Client: The target is the POTRA domain of cell division protein FtsQ from Alcanivorax borkumensis.

Target sequence: YPIRKVGVDGVTDVRRQQQIETALAALVREENYFSVPLEEIYQQSQGLSWVEEVSVRRQWPDTVVLTVEER

Starting binder: MKSIVKSAKSLLKSFRKLAKGSSRLAKRVREFKNLVDDFAEKVEDEDESEEEILRSLRRAAFKATLIMLDIADESQ

A model of the two together, with the target as the first chain:
Amino acid sequence: YPIRKVGVDGVTDVRRQQQIETALAALVREENYFSVPLEEIYQQSQGLSWVEEVSVRRQWPDTVVLTVEER
Amino acid sequence: MKSIVKSAKSLLKSFRKLAKGSSRLAKRVREFKNLVDDFAEKVEDEDESEEEILRSLRRAAFKATLIMLDIADESQ
Repeated sequence: YPIRKVGVDGVTDVRRQQQIETALAALVREENYFSVPLEEIYQQSQGLSWVEEVSVRRQWPDTVVLTVEER
Repeated sequence: MKSIVKSAKSLLKSFRKLAKGSSRLAKRVREFKNLVDDFAEKVEDEDESEEEILRSLRRAAFKATLIMLDIADESQ
């Protein structure tokens, strides 16, 4: 169950959303559904000036989704 | 890998300069420093696998991307 997709929701600037997707995809490269470092992704996404809240989840069988609530 | 460590430390120095005057951004940069230090330590560890070295690099790179986006947002 290798990770095949990443999703970034809630980011309204398309360029910013694409940059985060690219970085997230690189981070989870070579991970699988069970090895994805969800807690690290969550912790590293905290405290940004333009972000109110972050959540991260896996979607069976091959997807990681980062959801951002913008300020 | 040692050249990448140098590049990461150079970026850290730049982030520290940009973070002057913002305690929030300085905290993010300290978090990045910890990731860079972990990466550098693994590069020097003869027993560390290449896979773990690359994972530590990717973690630092993700944080750097988020910090750069935050800096760019504040300049808007």

Consultant: All structures here, and every gain, loss or neutral effect, are computed rather than measured.

Client: Could Arg55Asn with Lys63Thr cost the binder some of its grip on the target?

Consultant: Yes, the predicted grip loosens. In the starting binder's third helix, Arg55 forms a salt bridge with target Glu31, and Lys63 hydrogen-bonds to the backbone of target Gln44. The shorter replacements may not reach, but the variant cannot be placed reliably. The starting design remains the template, meaning the best so far.

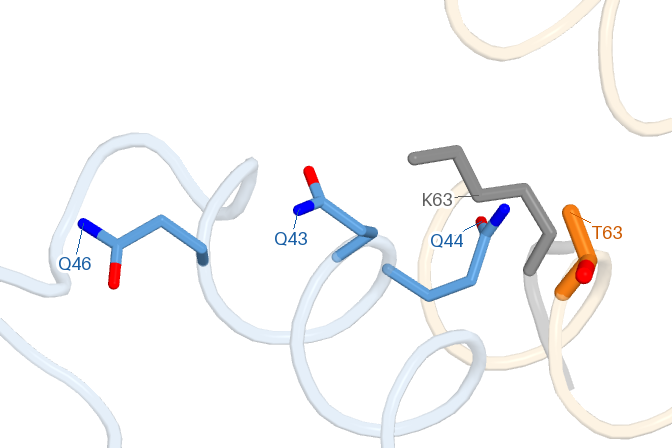
Lys63Thr near target Gln43, Gln44 and Gln46, with the old side chain gray, the new one orange and target residues blue. Each close-up shows one of several predicted models, with close polar atoms joined by dashes; only those that persist from model to model count as bonds in the text.

Client: Is the effect of Lys63Leu with Asp73Ala on affinity positive, negative, or null?

Consultant: Positive, as predicted from the pair together, and this becomes the template. Leu63 rests against target Gln44, while binder Arg28 shifts its hydrogen bonding from target Gly47 to Gln44. Ala73 gives up a salt bridge to target Arg16, so that bridge appears dispensable here.

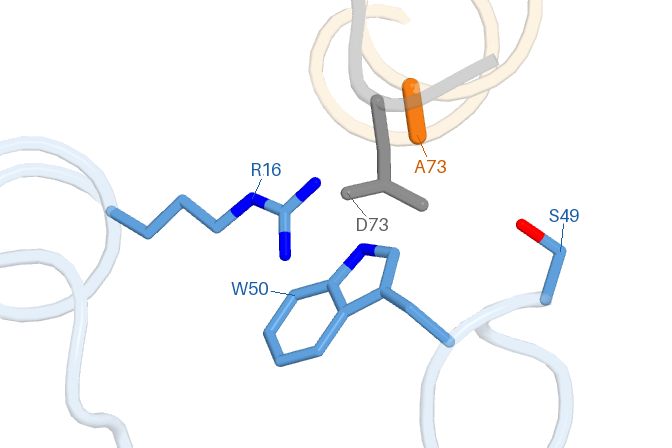
Asp73Ala beside target Arg16, Ser49 and Trp50.

Client: Ser7Met with Arg28Met: good idea or bad idea for binding?

Consultant: Bad idea; predicted binding drops. Binder position 7 has no lasting target contact either way. Met28 still lies against target Gly47 but cannot make arginine's hydrogen bonds to Gln44, which may explain the loss.

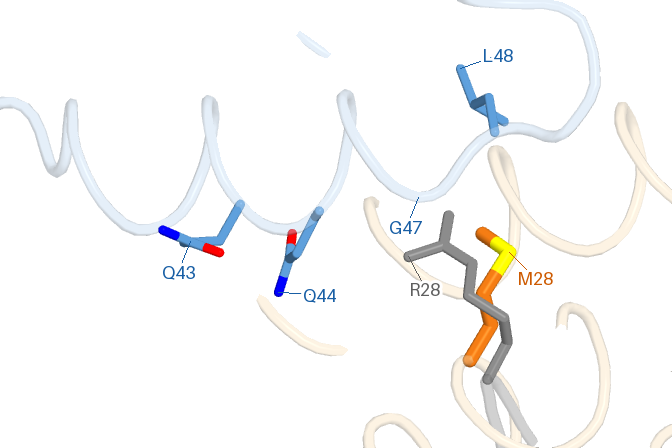
Arg28Met near target Gln44, Gly47 and Leu48.

Client: Could Arg28Met with Asp70Gln loosen the grip?

Consultant: No, the modelled grip tightens greatly, and both substitutions enter the template. Met28 only grazes the target, while Gln70 keeps aspartate's hydrogen bonds to target Ser49 and its backbone. A neutral amide may be easier to bury against this loop than a charge, though Asp70Gln is not tested alone.

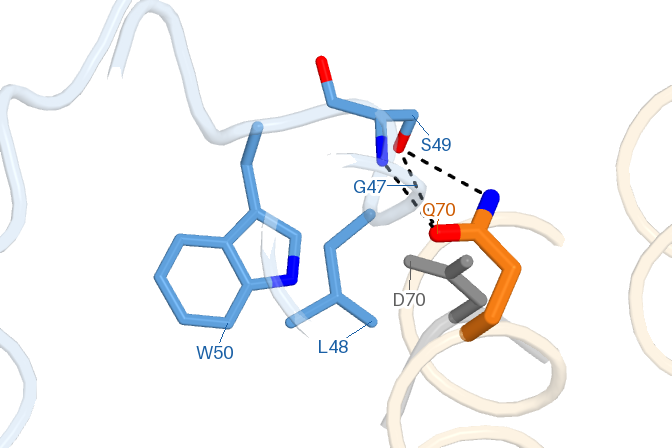
Asp70Gln against target Leu48, Ser49 and Trp50.

Client: Are Lys33Glu, Ser56Ala and Ser75Ala together positive, negative, or null?

Consultant: Strongly negative for predicted affinity. None of these binder positions steadily touches the target in the template, and the variant has no dependable docking, so contacts don't explain it.

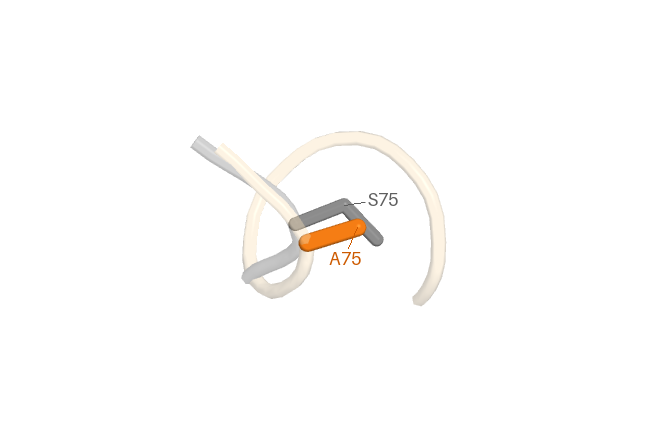
Ser75Ala, overlaid on the template's pose, with no target residue close enough to draw.

Client: Ser7Met with Glu41Arg: good idea or bad?

Consultant: Neither, really. Predicted binding holds about steady, and the template stays. These binder positions, on the first and second helices, make no persistent target contact before or after.

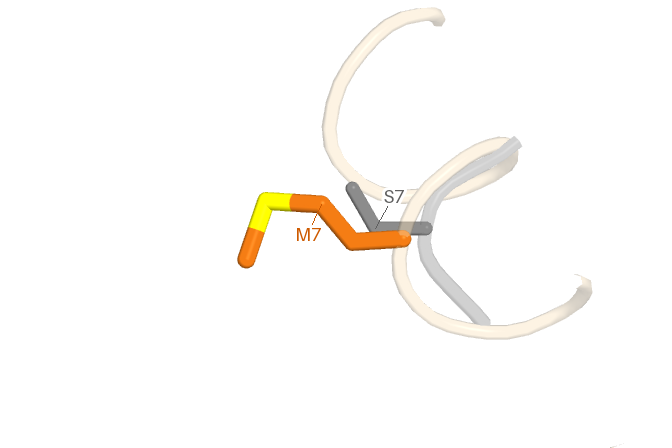
Ser7Met, with no target residue near enough to show.

Client: Could Leu35Lys, Arg58Lys and Leu63Tyr cost some grip?

Consultant: Yes, the predicted grip loosens sharply. In the template, Leu35 brushes target Glu40 and Gln44, Arg58 leans on target Leu27 and Glu30, and Leu63 meets target Gln44. No trustworthy bound arrangement emerges for the variant, leaving the cause open.

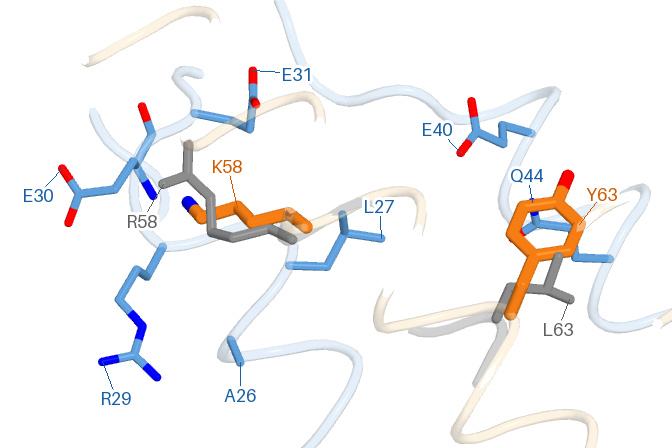
Arg58Lys and Leu63Tyr, overlaid on the template's pose, near target Leu27, Glu30 and Gln44.

Client: Is Leu35Pro with Arg59Asn positive, negative, or null?

Consultant: Negative, with a large computed loss. Asparagine lacks the charge that pairs binder Arg59 with target Glu40, and proline may disrupt the binder's second helix. Both are inferences, since the variant's placement is uncertain.

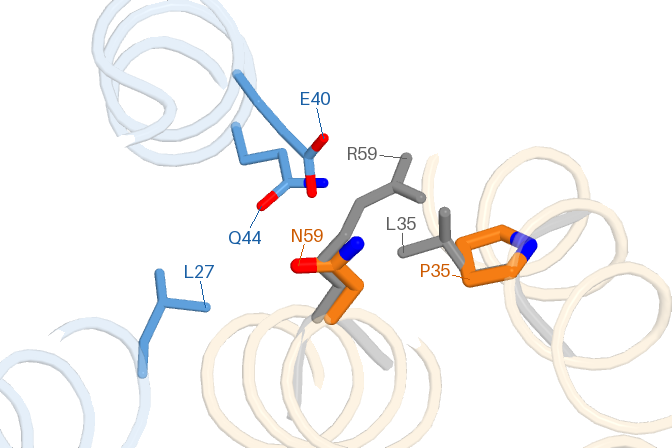
Arg59Asn and Leu35Pro, overlaid on the template's pose, near target Leu27, Glu40 and Gln44.

Client: Leu63Phe with Leu69Phe: good or bad for binding?

Consultant: Bad; predicted binding falls steeply. Binder Leu63 sits against target Gln44, and binder Leu69 fits among target Arg16, Gln19 and Ile20. Aromatic rings may be too bulky for one or both sites, but there is no reliable complex to confirm that.

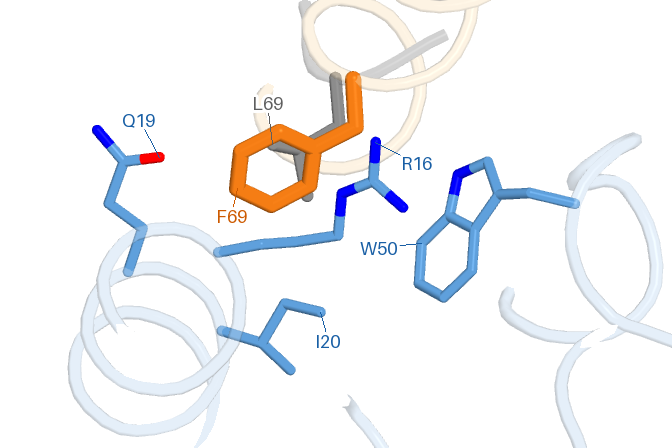
Leu69Phe among target Arg16, Gln19, Ile20 and Trp50.

Client: Could Arg55His, Arg59Asn and Leu66Met weaken the hold?

Consultant: Yes, the modelled hold is far weaker. His55 makes a hydrogen bond in place of the salt bridge to target Glu31, and Asn59 loses the bridge to target Glu40. Met66 keeps leucine's contacts with target Gln44 and Leu48. Losing charge pairs with little in return may be the cost.

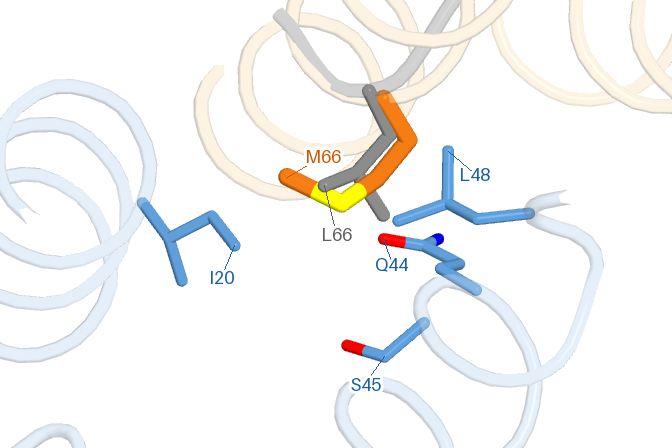
Leu66Met near target Ile20, Gln44 and Leu48.

Client: Is Arg55Lys with Leu69Met positive, negative, or null?

Consultant: Heavily negative in the prediction. Lys55 keeps the positive charge yet hardly reaches target Glu31. Met69 retains leucine's neighbours and adds target Trp50, so an added contact need not mean a better design. Either substitution could be responsible.

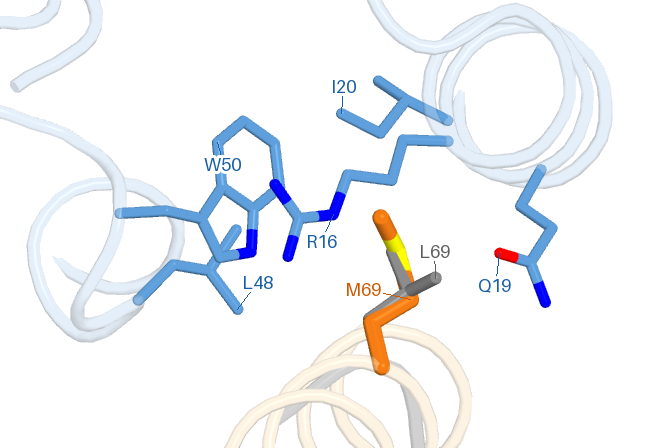
Leu69Met among target Arg16, Gln19, Ile20 and Trp50.

Client: Glu44Ala, Ala64Lys and Ala72Glu on the binder: good idea or bad?

Consultant: Good idea; predicted affinity rises, and all three join the template. Glu72 reaches target Arg15 to form a salt bridge that alanine cannot make. Binder positions 44 and 64 have no steady target contact, so the bridge is a plausible contributor, although it is not isolated.

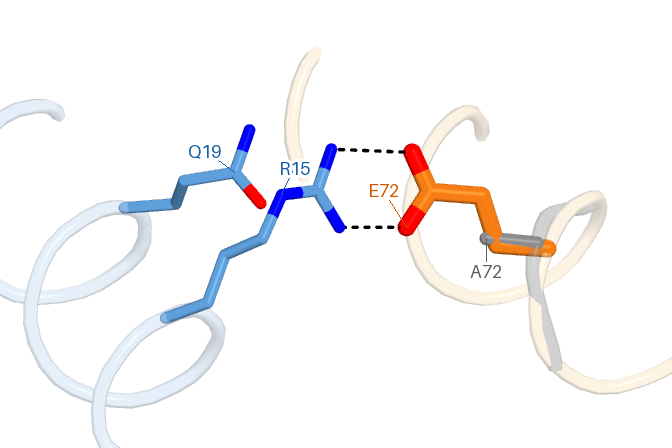
Ala72Glu near target Arg15 and Gln19.

Client: Could Leu35Tyr with Phe62His cost some grip?

Consultant: Yes, much of the predicted grip. Binder Phe62 nestles into a hydrophobic patch of target Ala23, Leu24, Leu27 and Ile41, and histidine loses touch with Leu24 and Ile41. His62 hydrogen-bonds to target Gln44, and Tyr35 to target Glu40 and Gln44, but these polar gains seem not to replace the nonpolar packing.

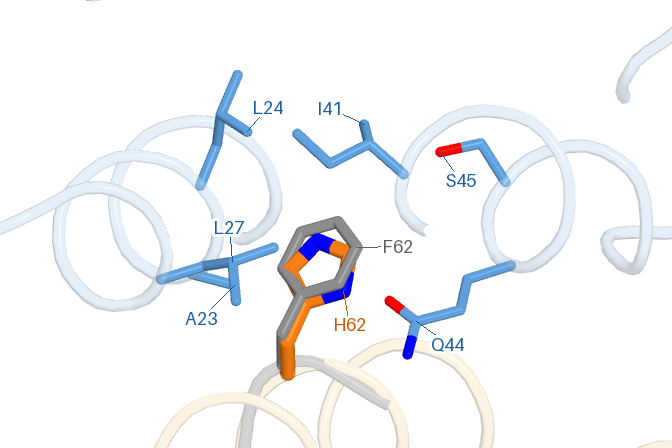
Phe62His facing target Ala23, Leu24, Leu27, Ile41 and Gln44.

Client: Is Arg24Gln with Leu35Gln positive, negative, or null?

Consultant: Negative for computed affinity. Binder Gln24 keeps the hydrogen bond to target Gly47's backbone but loses arginine's contact with target Leu48 and Ser49. That thinner coverage of the loop may outweigh Gln35's new hydrogen bond to target Glu40.

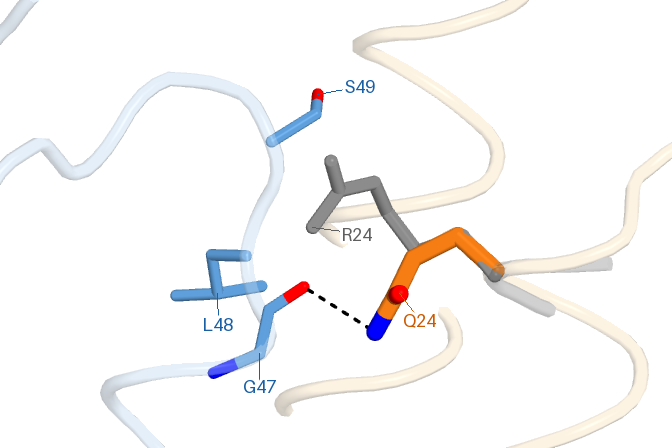
Arg24Gln beside target Gly47, Leu48 and Ser49.

Client: Leu35Phe, Arg59Gly and Leu63Thr: good idea or bad?

Consultant: Bad idea; expected binding drops a long way. Phe35 gains contact with target Glu40 and Thr63 hydrogen-bonds to target Gln44, but Gly59 forfeits the Glu40 salt bridge. Glycine and threonine also favor helices less than the residues they replace, which may unsettle the third helix.

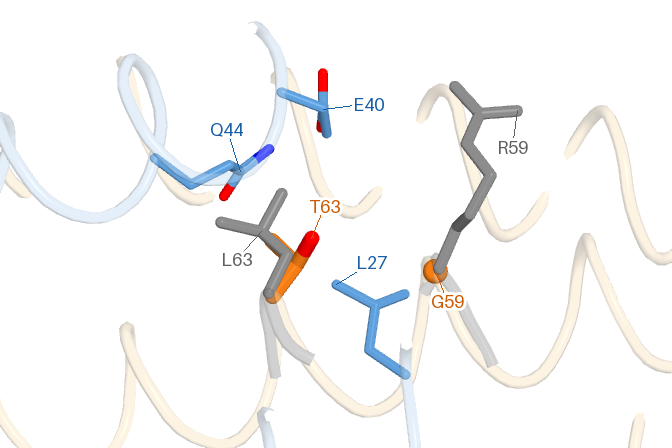
Leu63Thr and Arg59Gly near target Leu27, Glu40 and Gln44.

Client: Could Arg55Tyr with Arg59Ala loosen the grip?

Consultant: No, the predicted grip stays much as before, and the template is kept. The replaced arginines' salt bridges vanish, but Tyr55 lies against target Leu27 and Glu31, and binder Arg58 takes over the Glu31 bridge. These may compensate, so neither Arg55 nor Arg59 looks indispensable.

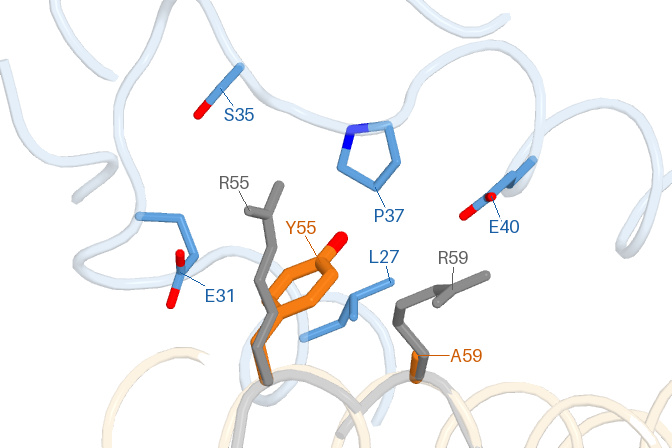
Arg55Tyr and Arg59Ala near target Leu27, Glu31 and Glu40.

Client: Are Leu18Ala, Val29Ala and Ile67Val positive, negative, or null?

Consultant: Roughly null in the prediction, so they are not carried forward. Each trims a side chain on a different binder helix, and none engages the target consistently in either form.

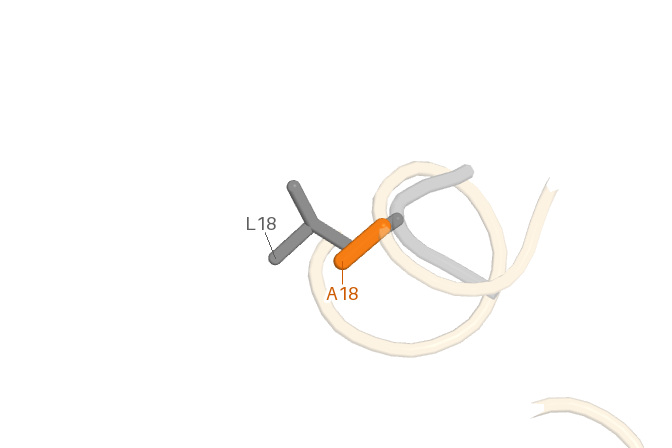
Leu18Ala, with no target residue within drawing range.

Client: Gln70Glu with Ser75Ala: good idea or bad?

Consultant: Neither; modelled binding is about level, and the template stands. Glu70 preserves the hydrogen bonds to target Ser49, while binder position 75 stays out of steady contact. A charge is therefore tolerated at 70, suggesting that reach may matter more than neutrality.

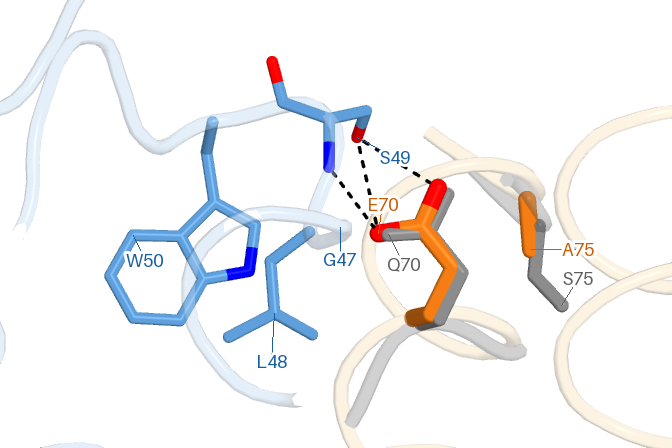
Gln70Glu and Ser75Ala, with target Leu48, Ser49 and Trp50.

Client: Could Leu63Met with Gln70Asn cost some grip?

Consultant: Yes, the predicted grip loosens. Met63 still meets target Gln44. Asn70 keeps bonding to target Ser49 and adds the Gly47 backbone, while binder Arg24 loses contact with target Leu48. Asparagine is short like aspartate, which fits a preference for length at 70, but Met63 may contribute.

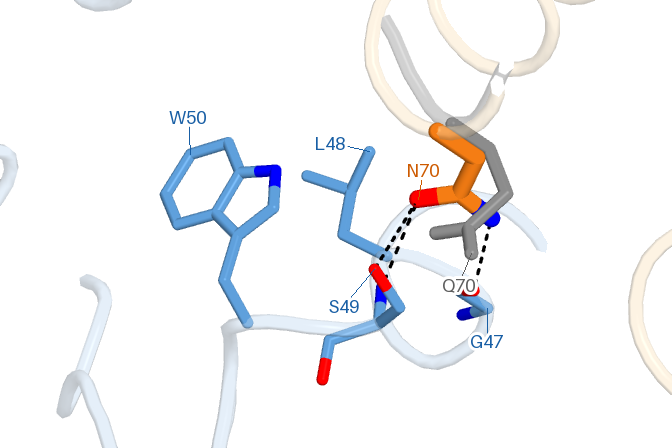
Gln70Asn beside target Gly47, Leu48 and Ser49.

Client: Which design is best overall?

Consultant: The template carrying Arg28Met, Glu44Ala, Lys63Leu, Ala64Lys, Asp70Gln, Ala72Glu and Asp73Ala. It is predicted to bind far better than the start, with a confidently modelled interface.

Final binder: MKSIVKSAKSLLKSFRKLAKGSSRLAKMVREFKNLVDDFAEKVADEDESEEEILRSLRRAAFLKTLIMLQIEAESQ

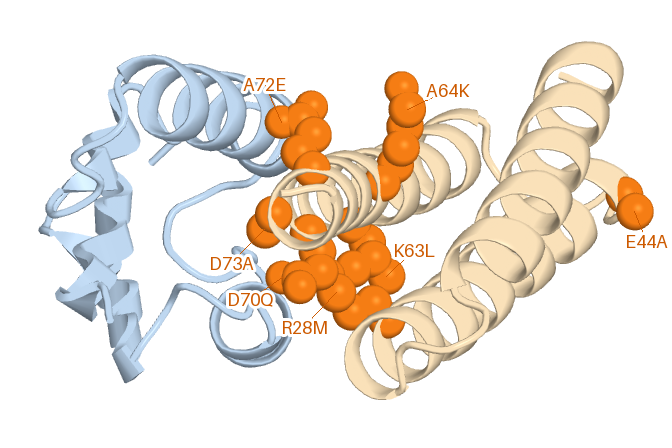
The final complex, with the target pale blue, the binder pale orange and side chains that differ from the start as orange spheres.

Client: What does this target want from a binder?

Consultant: The predictions favor a third helix with a nonpolar centre: Phe62 in the target's Ala23, Leu24, Leu27 and Ile41 patch, Leu63 and Leu66 along target Gln44 and Leu48, and Leu69 against target Arg16 and Ile20. Binder Thr65 adds contact with target Gln19 and Ala23.

Around that centre, they favor long polar side chains: glutamine or glutamate at binder position 70 for target Ser49, Arg24 for the backbone of target Gly47, and Glu72 for target Arg15. Binder Arg55, Arg58 and Arg59 face target Glu31, Glu30 and Glu40, although Tyr55 with Ala59 does about as well.

They disfavor variants with histidine at 62, aromatic rings at 63 or 69, shorter side chains at 70, or proline or glycine within the contacting helices. Every variant replacing binder Leu35 also fares worse. Because these substitutions all come in combinations, each preference remains an inference.